# Fitting a helical minibinder to YtxJ

This site on YtxJ, a bacillithiol system redox-active protein from Bacteroidota, posed a mixed chemical problem. A binder had to cover nonpolar isoleucine, methionine and phenylalanine side chains while accommodating neighbouring arginines, histidines and exposed backbone groups, which are costly to bury without polar partners. All structures and binding effects here were inferred by computation, not observed in experiments.

Target sequence: MLHTEQPTSLNWHDLVSLDQLDELVARSHTRPVAIFKHSTRCGISAMAKFQLEHHWDLHPEEVDMYYLDLLTYRPVSNEIAERFGVWHQSPQLIVLRQGEVAYHTSHSAISVRNLRKALAA

Starting binder, 75 residues: QQLEEEERLLIFMIDFYEEHYPIAQARLAAVIAAGSEEDALDERDYREELRELPKARRRARRALRRVRAEMEAQQ

Co-folded model of the target and the binder:
């Protein structure tokens, strides 16, 4: 097992239910929460996920990352747009702080670099 | 080495976007042919992807040119 050479890996929390939305909003008061809306049929989603994972270098305490399969869990995806007032895009990254949207972006603008800048703001 | 790794990633991204565009076209055509109201949300997402793939490819190409220019300046 490669302990000292293994890169920091992104640990996804699965977002699969409306109840979890209330939980992650509450969690956003302790540390930032990021929701990644991903489509398993979308090439830009696939590339965004790859780039987040490949370049990932954030500590676990900097942000809780949530993965949403927006095709399988369409009602959750729709509620995110409604509740937070962020127009649906695929893929989309939304950062919550203290129950409110602090940052959102989409498509090829989704990157670890941009996320890091948003977290530092 | 950082720049060389970034160059390889950008080349992969450009190739992926180019290969994926006709796939997205075929998926949209299939959704339209099916005509289902359930598929209407999928249709919107596929149309969005077809709009965004060329933009993503252009951005990656510009970034690749910048990385290559920086690599040459370091030689």
């Amino acid at each position: 097992m490669l302990h000292t050479e293994q890169p920091t890996s992104l640990n996804w929390h699965d977002l699969v239910s409306l109840d979890q939305l209330d939980e992650l909003v509450a969690r956003s008061h302790t540390r930032p929460v990021a929701i990644f809306k991903h489509s398993t049929r979308c090439g830009i989603s696939a590339m965004a996920k790859f780039q987040l994972e490949h370049h990932w270098d954030l500590h676990p305490e900097e942000v809780d990352m949530y993965y949403l399969d927006l095709l399988t869990y369409r009602p959750v995806s729709n509620e995110i747009a409604e509740r937070f007032g962020v127009w649906h895009q695929s893929p989309q990254l939304i950062v919550l702080r203290q129950g409110e949207v602090a940052y959102h972006t989409s498509h090829s603008a989704i990157s670890v670099r941009n996320l890091r800048k948003a977290l530092a703001a | 080495q950082q720049l060389e790794e970034e160059e390889r990633l950008l080349i992969f991204m450009i190739d992926f976007y180019e290969e994926h565009y006709p796939i997205a076209q075929a998926r949209l055509a299939a959704v339209i042919a099916a005509g289902s109201e359930e598929d209407a949300l999928d249709e919107r997402d596929y149309r969005e992807e077809l709009r965004e793939l060329p933009k993503a490819r252009r951005r990656a190409r510009r970034a690749l040119r910048r990385v290559r220019a920086e690599m040459e300046a370091q030689q």

The binder's first helix gathered Phe12, Met13, Phe16 and Tyr17 around target Met47. Its second presented Asp42, Asp45, Glu48, Glu49 and Glu52 to the more polar surface. Each mutant was made from the best binder so far, called the parent, and compared with it.

## 1. Phe16 and Asp45

Methionine in place of Phe16, with tyrosine in place of Asp45, was predicted to weaken binding greatly. Tyr45 lay against target Leu70, Leu71 and His88 but gave up the aspartate's salt bridge to Arg74 and hydrogen bond to His88. Met16 still reached target Met47, though no longer Gly43.

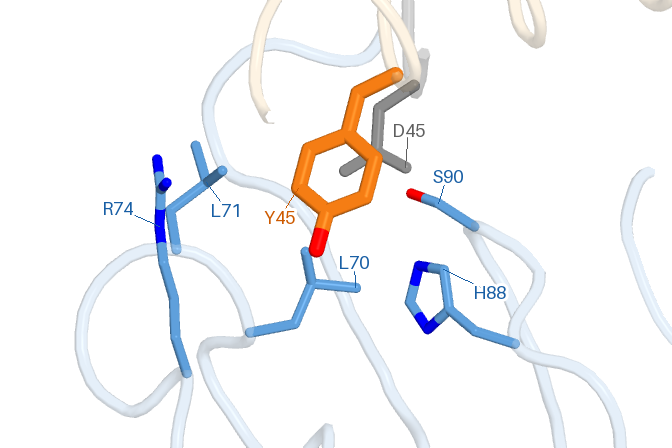
Tyrosine (orange) in place of Asp45 (gray), with target Leu70, Leu71, Arg74 and His88 in blue. Throughout, dashed lines are the polar contacts of just the one model drawn; some don't hold up in repeat predictions, and the text doesn't count them.

## 2. Phe16 and Glu52

With methionine in place of Phe16 and aspartate in place of Glu52, the mutant scored far below the parent. Met16 again missed target Gly43, and the shorter Asp52 only grazed target His107, which also lost its hydrogen bond to binder Glu48.

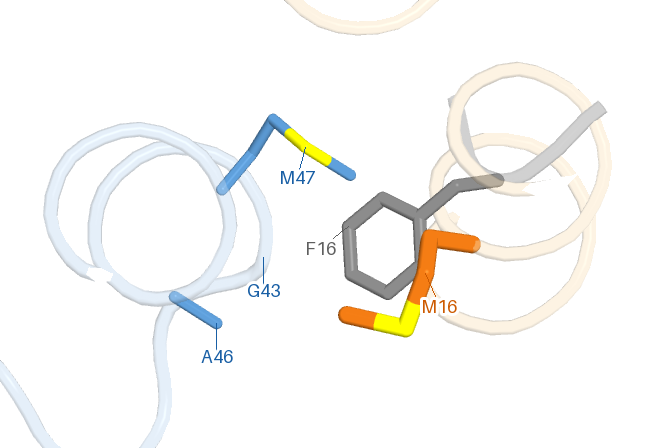
Methionine in place of Phe16, beside target Gly43, Ala46 and Met47.

## 3. Asp45 and Glu52

Arginine in place of Asp45 and asparagine in place of Glu52 made the modelled interaction much weaker. The binder could not be placed reliably, so repulsion between Arg45 and target Arg74 remained a conjecture.

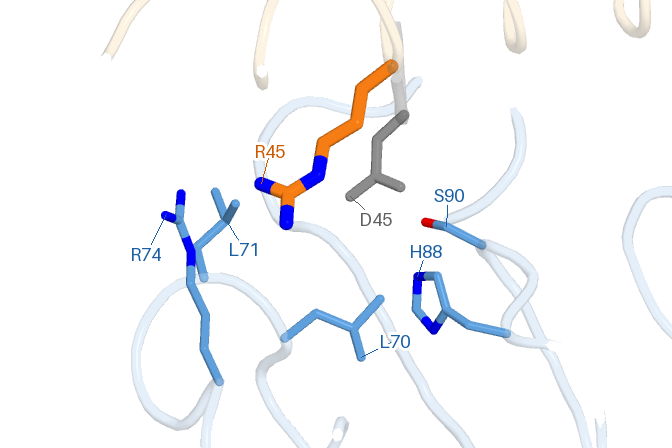
Arginine in place of Asp45, with target Arg74 and His88.

## 4. Asp45 and Glu52

Serine in place of Asp45, paired with tryptophan in place of Glu52, scored far below the parent. Trp52 stayed against target His107, but Ser45 found no lasting partner. Losing the carboxylate that linked target Arg74 and His88 probably contributed.

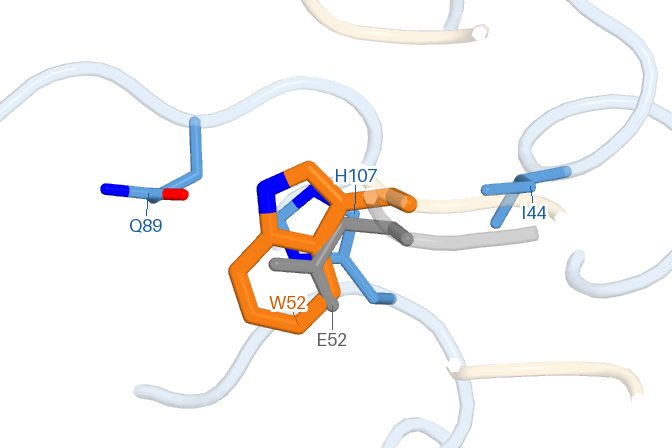
Tryptophan in place of Glu52, near target Ile44, Gln89 and His107.

## 5. Asp42 and Glu52

Leucine in place of Asp42 and glutamine in place of Glu52 were predicted to strengthen binding. Position 42 traded salt bridges with target Arg41 and Arg74 for nonpolar contact with Leu71, while Gln52 remained on target His107. The new packing or the less crowded negative charge may have helped. Both mutations were carried forward.

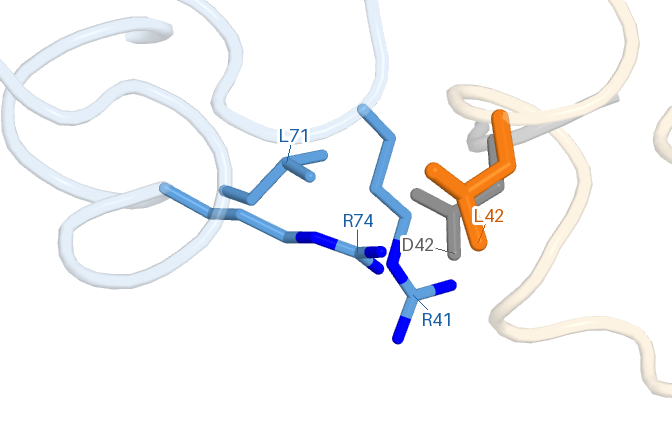
Leucine in place of Asp42, among target Arg41, Leu71 and Arg74.

## 6. Met13 and Arg44

Tyrosine in place of Met13 and histidine in place of Arg44 left predicted binding essentially unchanged. Tyr13 added contact with target Phe50 and a hydrogen bond to His55, whereas His44 lost the arginine's bond to the target's His88 backbone. Gains and losses may have cancelled, and neither mutation was kept.

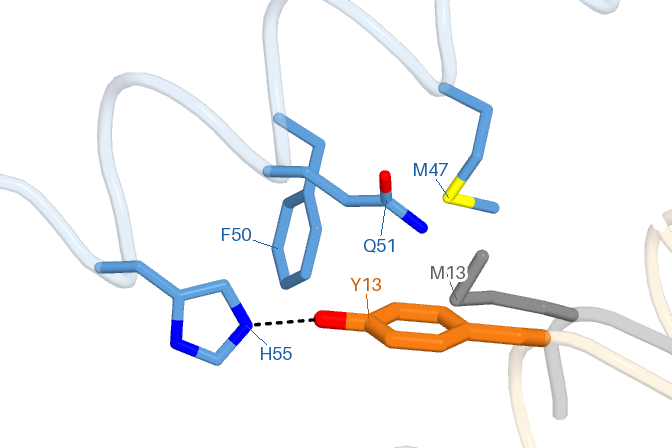
Tyrosine in place of Met13, with target Met47, Phe50, Gln51 and His55.

## 7. Phe16 and Glu48

With methionine in place of Phe16 and tyrosine in place of Glu48, the modelled interaction got far weaker. The parent's Glu48 had rested on target His107, but the mutant gave no trustworthy arrangement from which to read a cause.

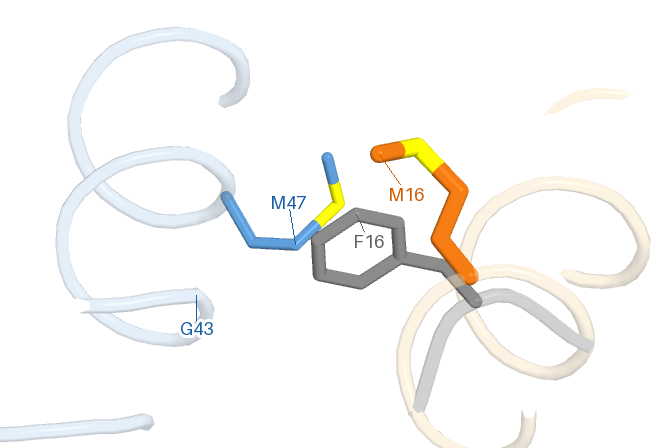
Methionine in place of Phe16, overlaid on the parent's pose beside target Gly43 and Met47.

## 8. Tyr17 and Arg59

Methionine in place of Tyr17, together with serine in place of Arg59, scored below the parent. Met17 hardly reached target Met47, which the ring had covered, and Ser59 seemed too short to keep the hydrogen bond to target Ser108.

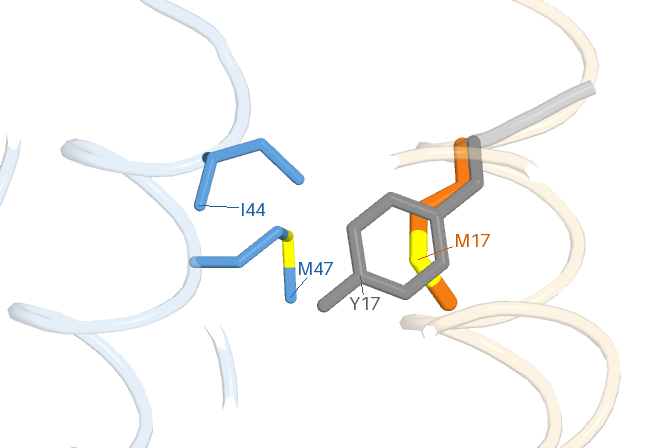
Methionine in place of Tyr17, near target Ile44 and Met47.

## 9. His20 and Glu49

Glutamine in place of His20 and leucine in place of Glu49 were predicted to weaken binding sharply. Both preserved their packing, but position 20 lost its hydrogen bond to the target backbone at Gly43, and position 49 lost those at Gly43 and Ile44. A carboxylate suits the free amide groups at the start of a helix, and leucine probably left them unsatisfied.

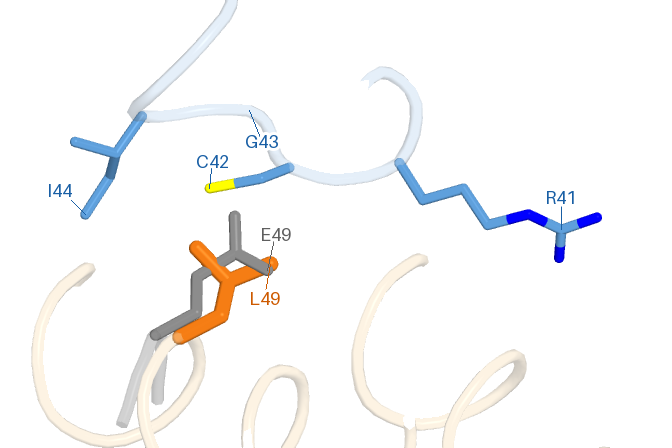
Leucine in place of Glu49, beside target Cys42, Gly43 and Ile44.

## 10. Leu41 and Asp45

With glutamine in place of Leu41 and glutamate in place of Asp45, the modelled interaction got stronger. Gln41 stayed against target Arg74 and added a hydrogen bond to Asn78. In this parent, Asp45 had bonded only to target His88. Glu45 kept that bond, formed a salt bridge with target Arg74 and nestled against His88 and Ser90, presumably through its longer reach. Although binder Leu42 left target Leu71, this mutant became the parent.

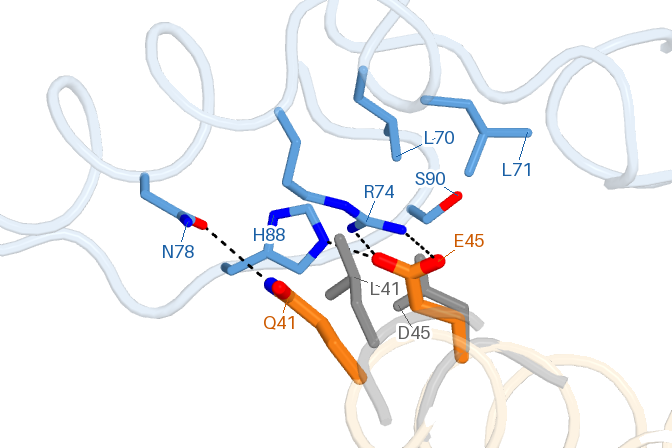
Glutamine in place of Leu41 and glutamate in place of Asp45, with target Arg74, Asn78, His88 and Ser90.

## 11. Met13 and Phe16

The mutant with tyrosine in place of Met13 and tryptophan in place of Phe16 scored below the parent. Tyr13 again bonded to target His55, and Trp16 still covered target Gly43 and Met47. However, binder Leu9 and Phe12 lost target Phe50 and Met47, respectively, suggesting that the added bulk displaced its neighbours.

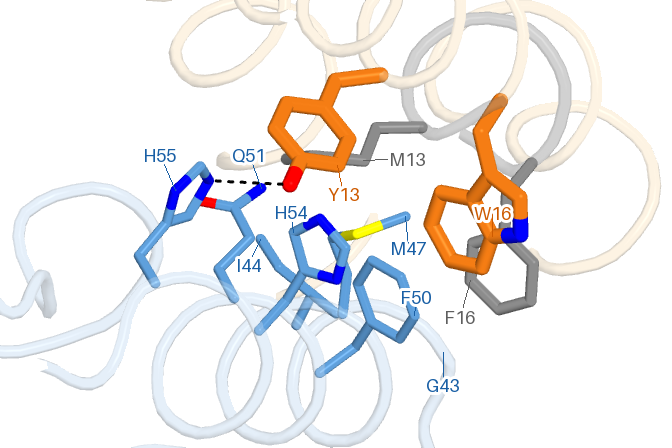
Tyrosine in place of Met13 and tryptophan in place of Phe16, with target Gly43, Met47, Phe50 and His55.

## 12. Gln52 and Ala56

Serine in place of Gln52 and leucine in place of Ala56 made the modelled interaction much weaker. Leu56 gained contact with target Ile44, but Ser52 fell short of target His107. Farther away, binder Gln41 lost target Arg74 and Asn78, perhaps because the helix had shifted.

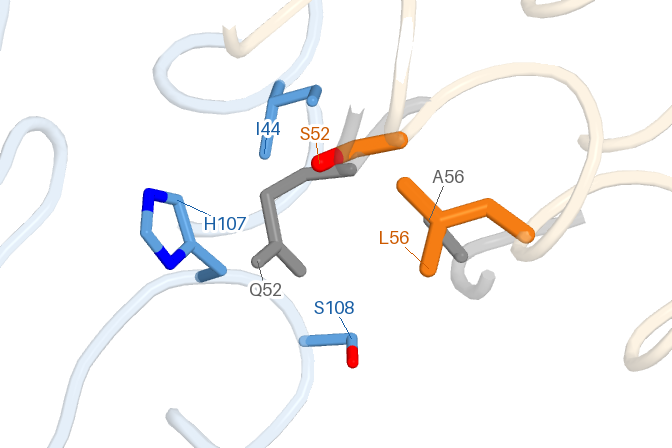
Serine in place of Gln52 and leucine in place of Ala56, near target Ile44, His107 and Ser108.

## 13. Tyr46 and Gln52

Isoleucine in place of Tyr46, with phenylalanine in place of Gln52, was predicted to weaken binding greatly. Ile46 lost the tyrosine's contact with target Arg41. Phe52 still met target His107, so touching that histidine was evidently not enough.

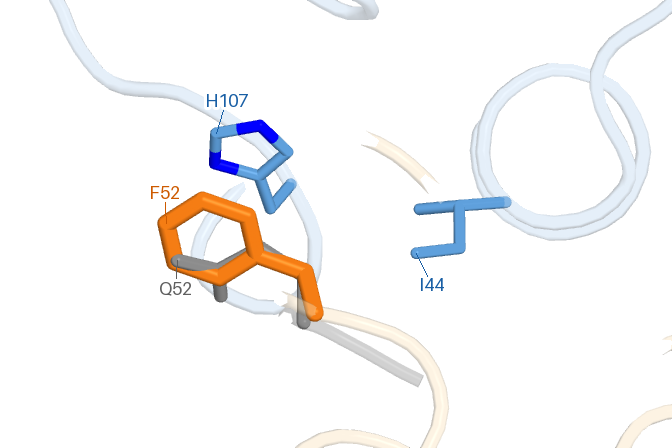
Phenylalanine in place of Gln52, beside target Ile44 and His107.

## 14. Phe16 and Tyr46

Tyrosine in place of Phe16 and leucine in place of Tyr46 scored about level with the parent. Tyr16 kept the ring's packing and bonded to the target's Gly43 backbone, while binder His20 lost its bond there. Leu46 only brushed target Arg41, but binder Arg27 and Leu42 closed against it, possibly compensating. The parent was retained.

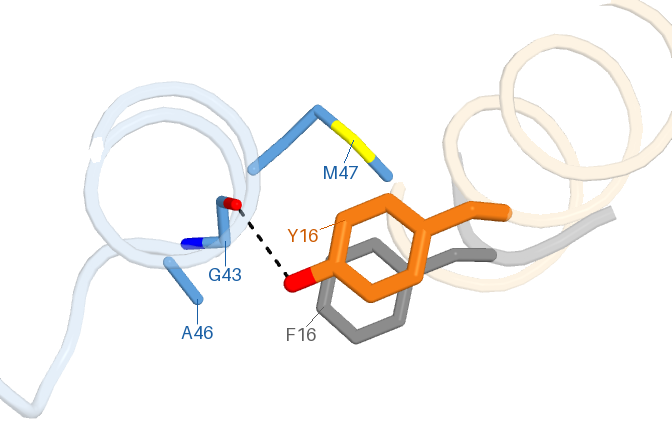
Tyrosine in place of Phe16, with target Gly43, Ala46 and Met47.

## 15. Gln41 and Ala56

With arginine in place of Gln41 and isoleucine in place of Ala56, the modelled interaction got weaker. The new arginine lost the hydrogen bond to target Asn78 and set a positive charge against target Arg74. That may have outweighed Ile56's added packing against target Ile44 and Ser108, or bulk at position 56 may itself have hurt.

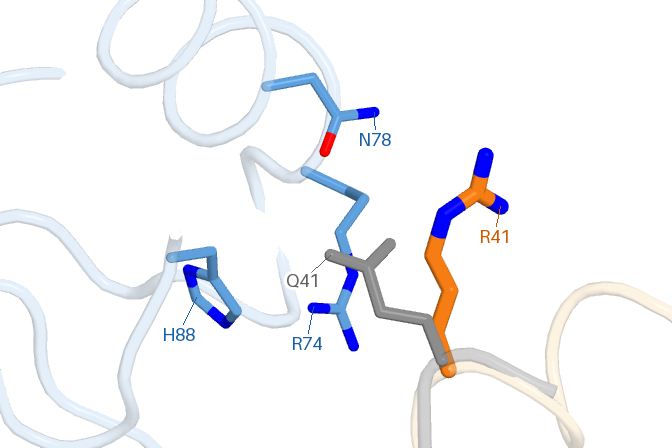
Arginine in place of Gln41, near target Arg74, Asn78 and His88.

## 16. His20 and Arg59

Glutamine in place of His20 and lysine in place of Arg59 scored above the parent, and both were kept. Gln20 touched target Gly43 without the histidine's hydrogen bond. Lys59 held the bond to the target's Ser108 backbone but shed packing against Ser108 and Ala109. Binder Arg27 gained packing against target Arg41, yet the contacts did not clearly explain the improvement.

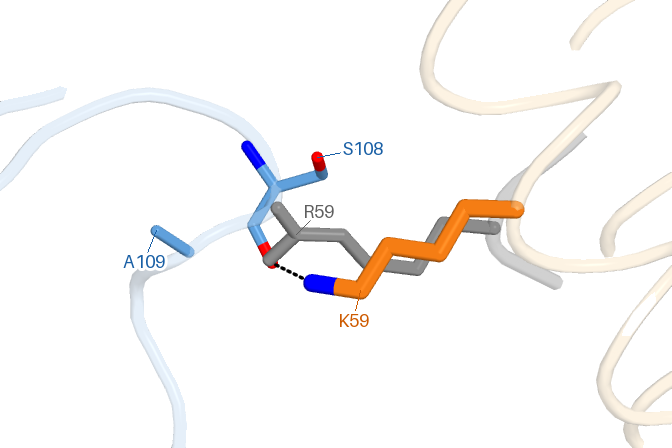
Lysine in place of Arg59, beside target Ser108 and Ala109.

## What the predictions favored

Mutant 16 was the best design, with predicted binding far stronger than at the start and a confidently modelled interface. It carried Gln20, Gln41, Leu42, Glu45, Gln52 and Lys59.

Final binder: QQLEEEERLLIFMIDFYEEQYPIAQARLAAVIAAGSEEDAQLEREYREELRQLPKARRKARRALRRVRAEMEAQQ

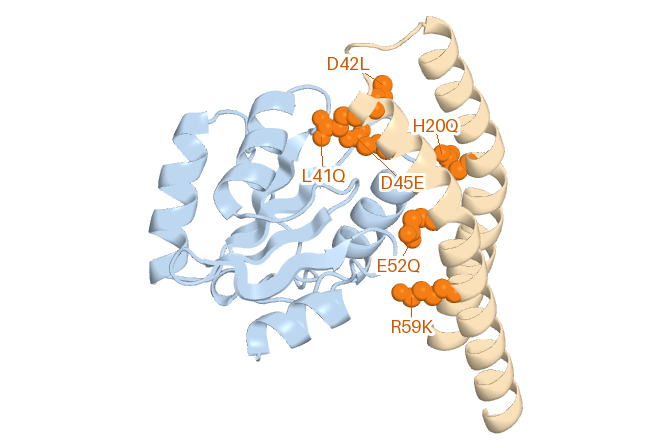
The final complex, with the target pale blue, the binder pale orange and the mutated side chains as orange spheres.

Because mutations came in pairs, preferences at single positions remained inferences. On the binder's first helix, the predictions favored a nonpolar cluster at positions 12, 13, 16 and 17 around target Met47, with a phenylalanine-sized ring at 16 reaching target Gly43.

On the second helix, they favored glutamine at 41 for target Asn78, glutamate at 45 for target Arg74 and His88, glutamine at 52 against target His107, and a long hydrogen-bond donor at 59 for target Ser108. Glutamate at 49, facing the target backbone, also appeared important, since the Gln20 that accompanied its removal was tolerated in the final binder.

The changes to avoid were methionine at 16, loss of the carboxylate at 45 or 49, shorter or aromatic residues at 52, and bulk at 56, each of which appeared only in mutants with weaker predicted binding.